Shaping a minibinder against Group-specific protein

The starting design was a 93-residue minibinder that laid two helices and a C-terminal loop against its target, Group-specific protein. All structures and binding outcomes here were computed predictions, not measurements.

Target sequence: MDMKVFKMNDIDWVCAETEEQAKEYYKEECGIDDEDLNEYFEGEVSLQETMHINVDDLPYEEQQQCQTMMHRGGELVVLRSFEWAIKQNNITKPCVIASTEY

Starting binder sequence: MTKKEYKKLLAKFYFLGMERLMLRMQGDFKNANKVRAEKEAIKEQLRPYSLANRKELIKRRKKNRGPPKNEEDLEDFLDDDYDMIYFVFKHKQ

Predicted starting complex, target first:
Amino acid sequence: MDMKVFKMNDIDWVCAETEEQAKEYYKEECGIDDEDLNEYFEGEVSLQETMHINVDDLPYEEQQQCQTMMHRGGELVVLRSFEWAIKQNNITKPCVIASTEY
Amino acid sequence: MTKKEYKKLLAKFYFLGMERLMLRMQGDFKNANKVRAEKEAIKEQLRPYSLANRKELIKRRKKNRGPPKNEEDLEDFLDDDYDMIYFVFKHKQ
């Protein structure tokens, strides 16, 4: 499964197989119309780019050994690539993989 | 929930994060875990507002790259966390 990551706007990143799949998923899940989607859509990003991972979402053994934690927006986080996150969580269906909002 | 109530709750969430960090540094994992549970409950309160207002949040994030236009914009500008990226595990997809 060749999952990719698309930056939909300055708030949300969507993991999906194709740009069209990501766009259809995002419109359905977040209620964004075509005009707003097209205005803010930034495109595919490298799977080697990093994202903040909540320490609580790391495998338990890694949580015990983590020495590089940061505090961001009320969360304890570490940096991991999008590729790591996709593999670690076996992401095979469209989803919002990263966001600056809940 | 109002925008003012949302910002208040978000500020509480951030302060609890600092408290959790300090408790972990002191080795007080029992109380750190209690604070974590409170933070998780706050996340569930924040989510409906965030989803209902996603379009406005997207616009505001772009707009806040410019100078503030009034006192309300200045307060939002100073309180906003523009560099936060959370990993969002799907709970159910």
């Amino acid at each position: 499964m060749d999952m990719k990551v698309f930056k939909m706007n300055d708030i949300d990143w969507v993991c999906a197989e194709t740009e069209e799949q990501a766009k259809e998923y995002y419109k359905e899940e977040c209620g964004i119309d075509d005009e707003d989607l097209n205005e803010y859509f930034e495109g595919e990003v490298s799977l080697q780019e990093t994202m903040h991972i909540n320490v609580d979402d790391l495998p338990y053994e890694e949580q015990q050994q983590c020495q590089t934690m940061m505090h961001r927006g009320g969360e304890l986080v570490v940096l991991r690539s999008f590729e790591w996150a996709i593999k670690q969580n076996n992401i095979t269906k469209p989803c919002v993989i990263a966001s600056t909002e809940y | 929930m109002t925008k003012k109530e949302y910002k208040k709750l978000l500020a509480k969430f951030y302060f609890l994060g600092m408290e959790r960090l300090m408790l972990r540094m002191q080795g007080d994992f029992k109380n750190a875990n209690k604070v974590r549970a409170e933070k998780e409950a706050i996340k569930e309160q924040l989510r409906p507002y965030s989803l209902a207002n996603r379009k406005e949040l997207i616009k505001r994030r772009k707009k806040n790259r410019g100078p503030p236009k009034n006192e309300e914009d200045l307060e939002d500008f100073l309180d906003d966390d523009y560099d936060m990226i959370y990993f969002v595990f799907k709970h159910k997809q």

The binder's first helix rested on the target's Gly73 to Leu76. Its second helix presented basic side chains to the target's Asp10, Asp12, Asp36, Glu42, Asp56 and Glu75. The loop formed backbone hydrogen bonds with target strands at His52, Ile97 and Ser99. Each variant was made from, and compared with, the best binder so far, called the template.

Ile58Leu changed a second-helix residue that lay against the target's Asn9, Ile11 and Tyr40. Predicted binding stayed about the same. Leucine kept those neighbors despite a shift in the pose, suggesting that the patch accepted either branching pattern.

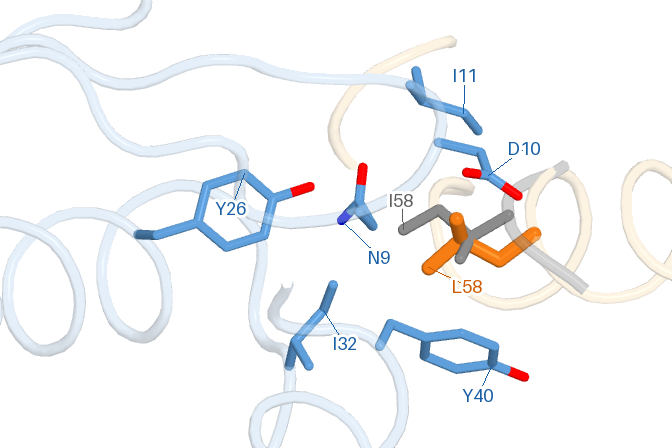
Ile58Leu is shown with the old side chain in gray, the new one in orange, and target residues including Asn9, Ile11 and Tyr40 in blue. Each close-up shows one of several predicted models, with close polar atoms joined by dashes; the description keeps to bonds found in a majority of the models.

Gly17Ser added a side chain in the first helix, where glycine only grazed the target's His71 and Gly74. The calculation had no real preference. Serine hydrogen-bonded to the backbone of target Gly74, but binder Lys39 lost its own bond to that backbone, so gains and losses may have canceled.

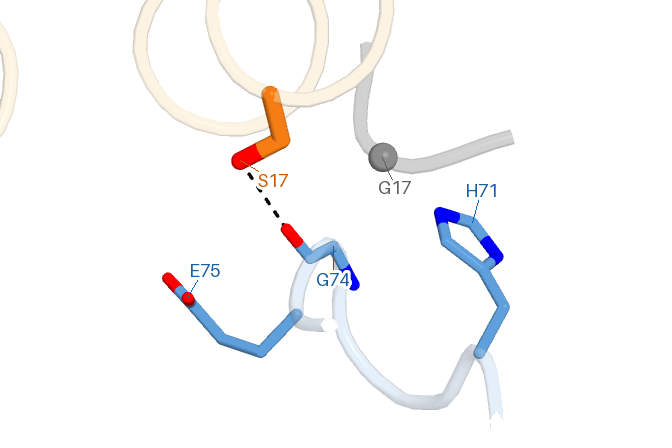
Gly17Ser is shown beside target His71, Gly74 and Glu75.

Phe87Tyr added a hydroxyl to a loop residue that touched the target's Met51, Ile53, Ala85 and Asn89 and paired with the backbone of His52. It left predicted binding essentially unchanged. Tyrosine made only glancing contacts, perhaps offset by gains elsewhere, including a salt bridge from binder Lys55 to target Asp33.

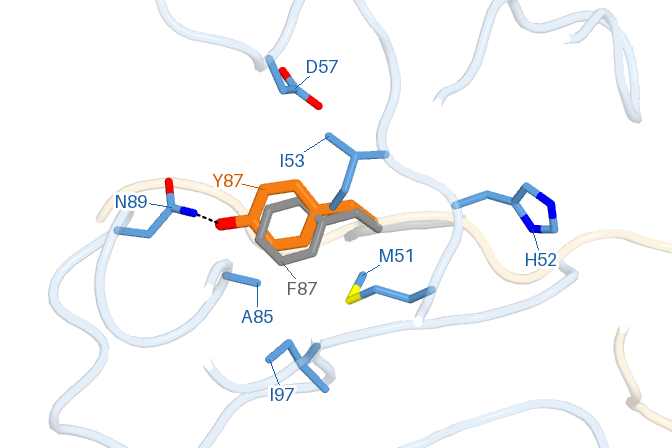
Phe87Tyr is shown with target residues including Met51, His52 and Ile97.

Lys62Arg replaced a second-helix lysine that formed salt bridges with the target's Asp10 and Glu42 and leaned on Tyr40. The edit was predicted to strengthen binding, and the variant became the template. Arginine kept both bridges and added a hydrogen bond to the backbone of target Tyr40. Its broad guanidinium group probably served several acceptors at once more easily than lysine's single amine.

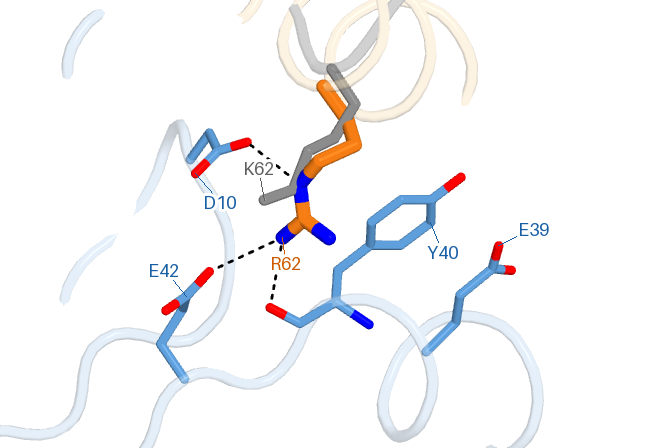
Lys62Arg is shown among target Asp10, Glu39, Tyr40 and Glu42.

Phe87Tyr was tried on this template, where phenylalanine contacted the target's Trp13, Met51, Ala98 and Ser99. It was neither favored nor disfavored. Tyrosine instead touched and hydrogen-bonded to target Tyr102, apparently trading one resting place for a comparable one.

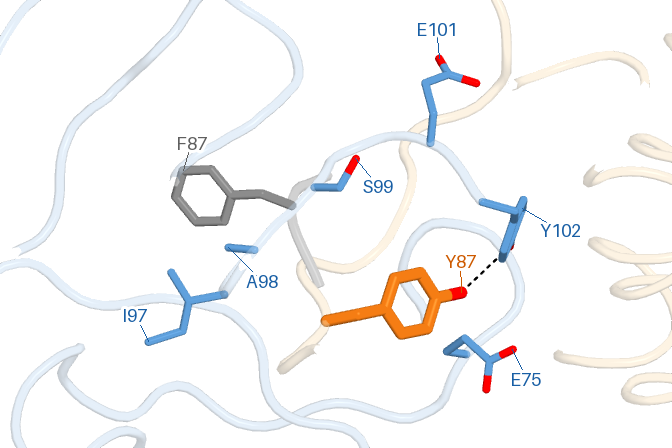
Phe87Tyr is shown near target Ala98, Ser99 and Tyr102, with the old binder laid onto the new pose.

Ile85Thr made a loop residue smaller and more polar. The isoleucine had lain against the target's Thr100 and Tyr102, sharing a backbone hydrogen bond with Thr100. Little changed in predicted binding. Threonine found no lasting partner, and binder Phe89 also lost contacts, so the contacts did not explain the tolerance.

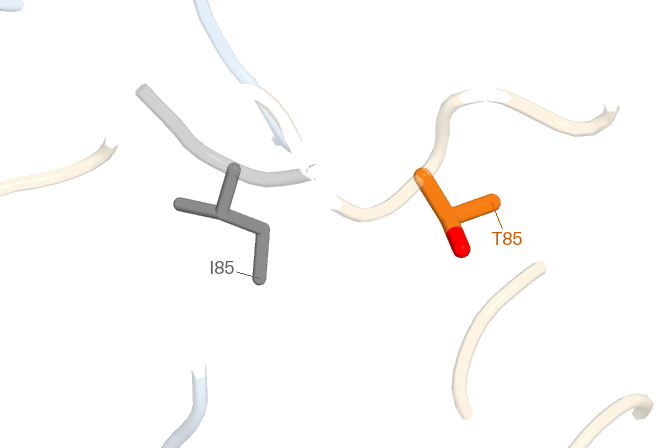
Ile85Thr is shown with the old binder laid onto the new pose and no target residue close enough to draw.

Arg54Ile + Gln93Met combined a second-helix edit with one at the C-terminus. Arginine had touched the target's Ile11 and formed a salt bridge with Asp12, while glutamine had no consistent contact. The calculation strongly disfavored the pair. The complex could not be modeled with confidence, leaving the new contacts unknown. Loss of the salt bridge was a plausible cause, but the two edits were not separated.

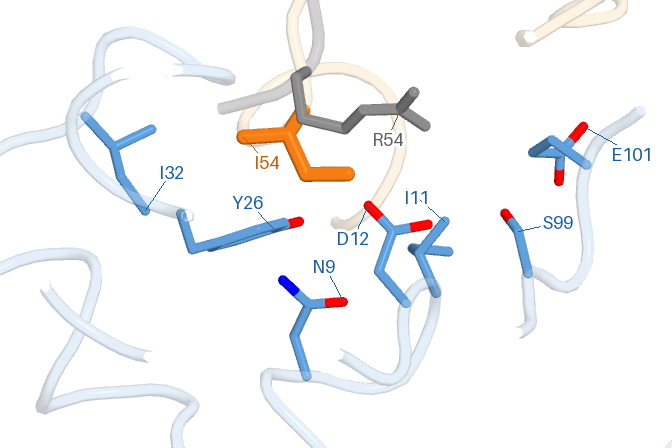
Arg54Ile is shown with target residues including Ile11 and Asp12.

Arg36Tyr + Phe89Ile replaced a second-helix arginine paired with target Asp56 and a loop phenylalanine lying on target Asn89, Ile91 and Ile97. Together they left predicted binding about level. Tyrosine only brushed target Asp56, isoleucine met target Val96, and the pose shifted. Why the lost contacts cost so little was unclear.

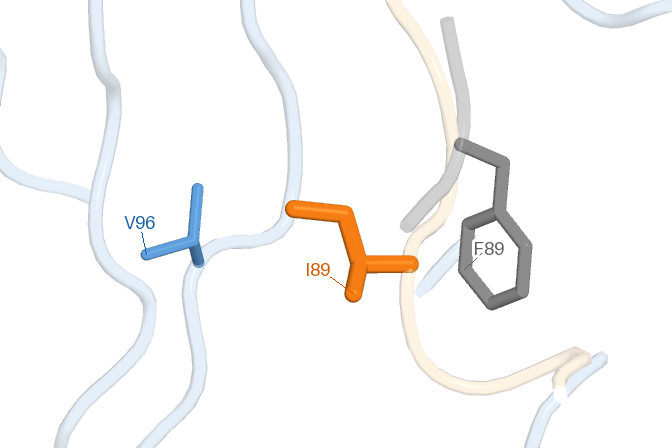
Phe89Ile is shown near target Val96, with the old binder laid onto the new pose.

Leu10Lys put a charge on the first helix, where leucine scarcely reached the target's Tyr102. The calculation favored this variant, which became the template and retained Lys62Arg. Lysine lay along target Tyr102 and formed a salt bridge with Glu101. A long hydrocarbon stem with a positive tip likely suited these adjacent aromatic and acidic residues.

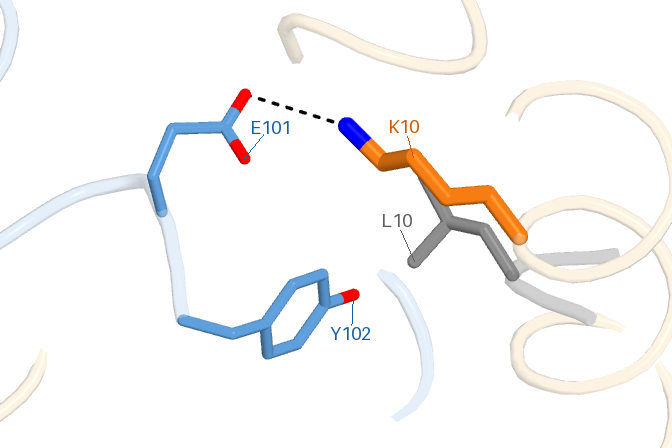
Leu10Lys is shown beside target Glu101 and Tyr102.

Arg54Phe exchanged the arginine that contacted target Ile11 and Asp12 for an aromatic residue. This was predicted to weaken binding. The ring settled against the target's Ile32, Asp36 and Tyr40 in a shifted pose, and binder Arg47 took over the bridge to Asp12. The new packing apparently could not replace what arginine supplied at position 54, a reading consistent with the variant containing Arg54Ile.

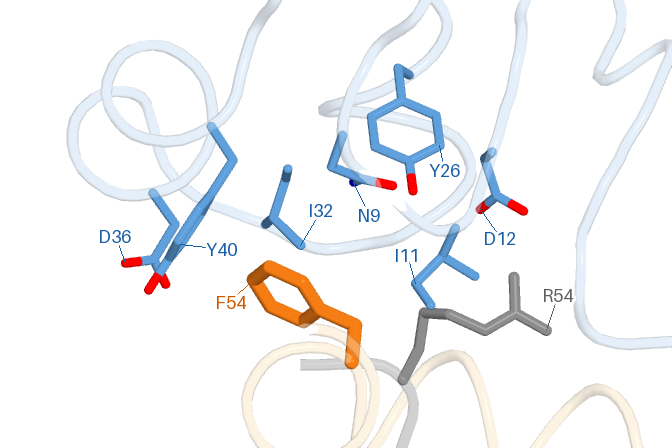
Arg54Phe is shown with target residues including Asp12, Ile32, Asp36 and Tyr40.

Phe87Tyr was next made on the template carrying Lys10, in which phenylalanine held only a backbone hydrogen bond with target His52. The prediction hardly moved. Tyrosine rested on target Ser99 instead, with no hydrogen bond from its hydroxyl to the target.

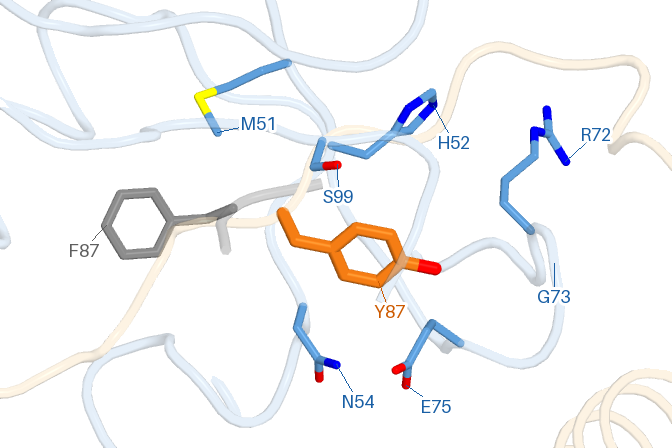
Phe87Tyr is shown with target residues including Met51, His52 and Ser99.

Leu57Phe enlarged a second-helix residue that touched the target's Glu101. Binding was predicted to be much the same. Phenylalanine touched that same glutamate, which probably offered little nonpolar surface for a larger ring.

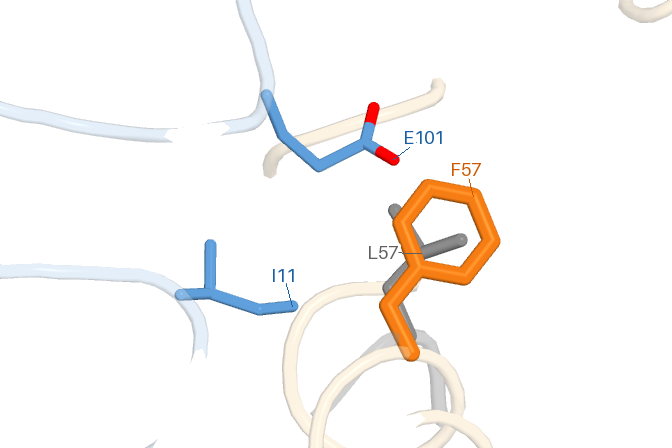
Leu57Phe is shown beside target Ile11 and Glu101.

Lys55Ala trimmed away a second-helix side chain that formed salt bridges with the target's Asp33 and Asp36. The calculation was largely indifferent. Alanine lost both bridges and only skimmed target Ile32 and Asp36. These ion pairs may have contributed little once the cost of shedding water was paid.

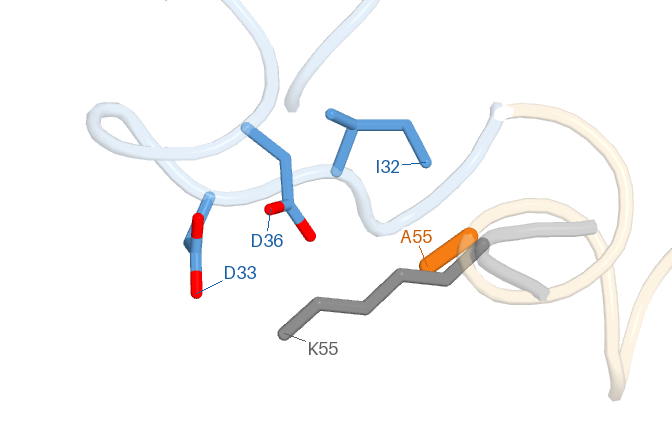
Lys55Ala is shown beside target Ile32, Asp33 and Asp36.

Met84Leu altered a loop residue that leaned on the target's Arg72. It was predicted neither to strengthen nor to weaken binding appreciably. Leucine made only faint contact with target Gly73 and Thr100, suggesting that the methionine's packing was dispensable.

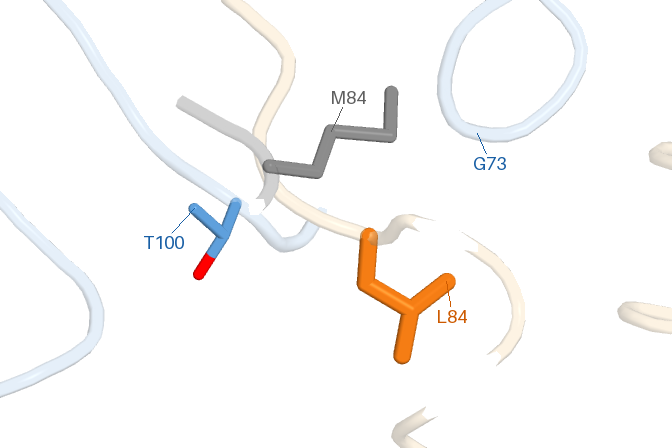
Met84Leu is shown near target Gly73 and Thr100, with the old binder laid onto the new pose.

Ile85Thr + Phe87Tyr joined two loop edits. In the template, isoleucine lightly touched the target's His52, Ser99 and Thr100, and phenylalanine paired with the backbone of His52. The combination was predicted to strengthen binding, and both edits entered the template.

Threonine hydrogen-bonded to target Arg72. Tyrosine kept the backbone pairing, nestled among the target's Trp13, Met51, Phe82, Ser99 and Thr100, and hydrogen-bonded to Glu49 and the backbone of Thr50. Binder Asp83 gained a salt bridge with target Arg72, while binder Lys10 lost its bridge to Glu101. Phe87Tyr alone had been neutral on the same template, as had Ile85Thr on an earlier one, so the two probably acted together to reseat the loop.

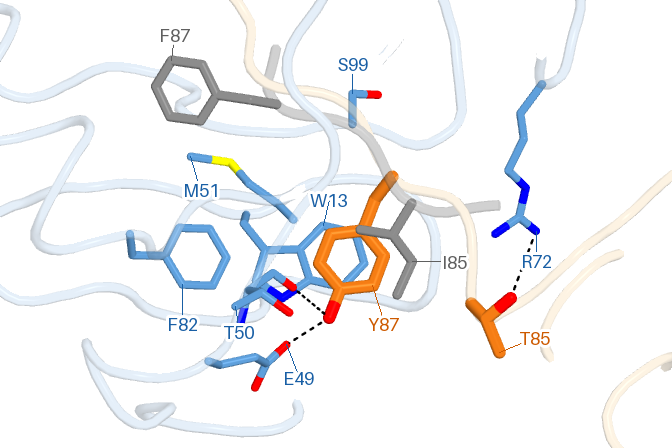
Ile85Thr + Phe87Tyr is shown near target Trp13, Glu49, Thr50, Met51 and Arg72, with the old binder laid onto the new pose.

His91Phe changed a residue near the loop's end that had only marginal contact with target Asp57. The edit was disfavored by the calculation. Phenylalanine reached the target's Ile91 and Cys95, but binder Tyr86 lost its hydrogen bond to the backbone of target Arg72. The new packing may have drawn the loop out of a better arrangement.

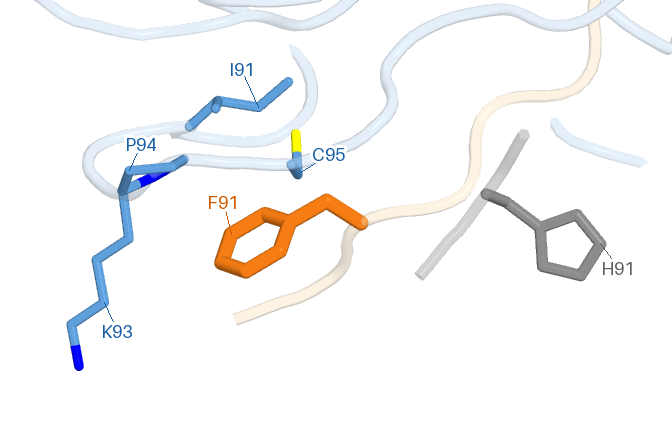
His91Phe is shown near target Ile91, Lys93, Pro94 and Cys95, with the old binder laid onto the new pose.

The best design overall carried Leu10Lys + Lys62Arg + Ile85Thr + Phe87Tyr. The calculation strongly favored it over the starting design, and its interface was modeled with confidence.

Final binder sequence: MTKKEYKKLKAKFYFLGMERLMLRMQGDFKNANKVRAEKEAIKEQLRPYSLANRKELIKRRRKNRGPPKNEEDLEDFLDDDYDMTYYVFKHKQ

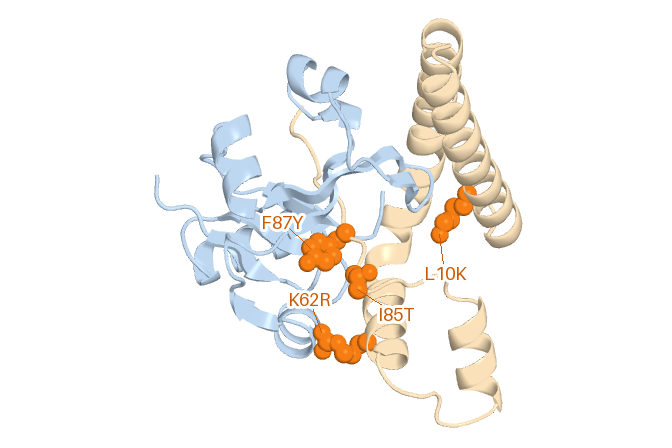
The whole final complex is shown with the target in pale blue, the binder in pale orange, and side chains that differ from the start as orange spheres.

Against this target, the predictions favored long, positive side chains facing the acidic surface. On the binder's second helix, that meant arginine at 54 for target Asp12 and arginine at 62 for target Asp10, Glu42 and Tyr40, with isoleucine or leucine packing between them at 58. On the first helix, they preferred lysine at 10, beside target Glu101 and Tyr102. Salt bridges were not equally valuable, since those from binder positions 36 and 55 could be given up with little predicted change.

In the binder's loop, the predictions favored backbone pairing with the target's strands, along with a small polar threonine at 85 for target Arg72 and a tyrosine at 87 that could both pack and hydrogen-bond, supplied together. They argued against a hydrophobic replacement for binder Arg54 and against phenylalanine at 91, even where the new side chain found packing of its own.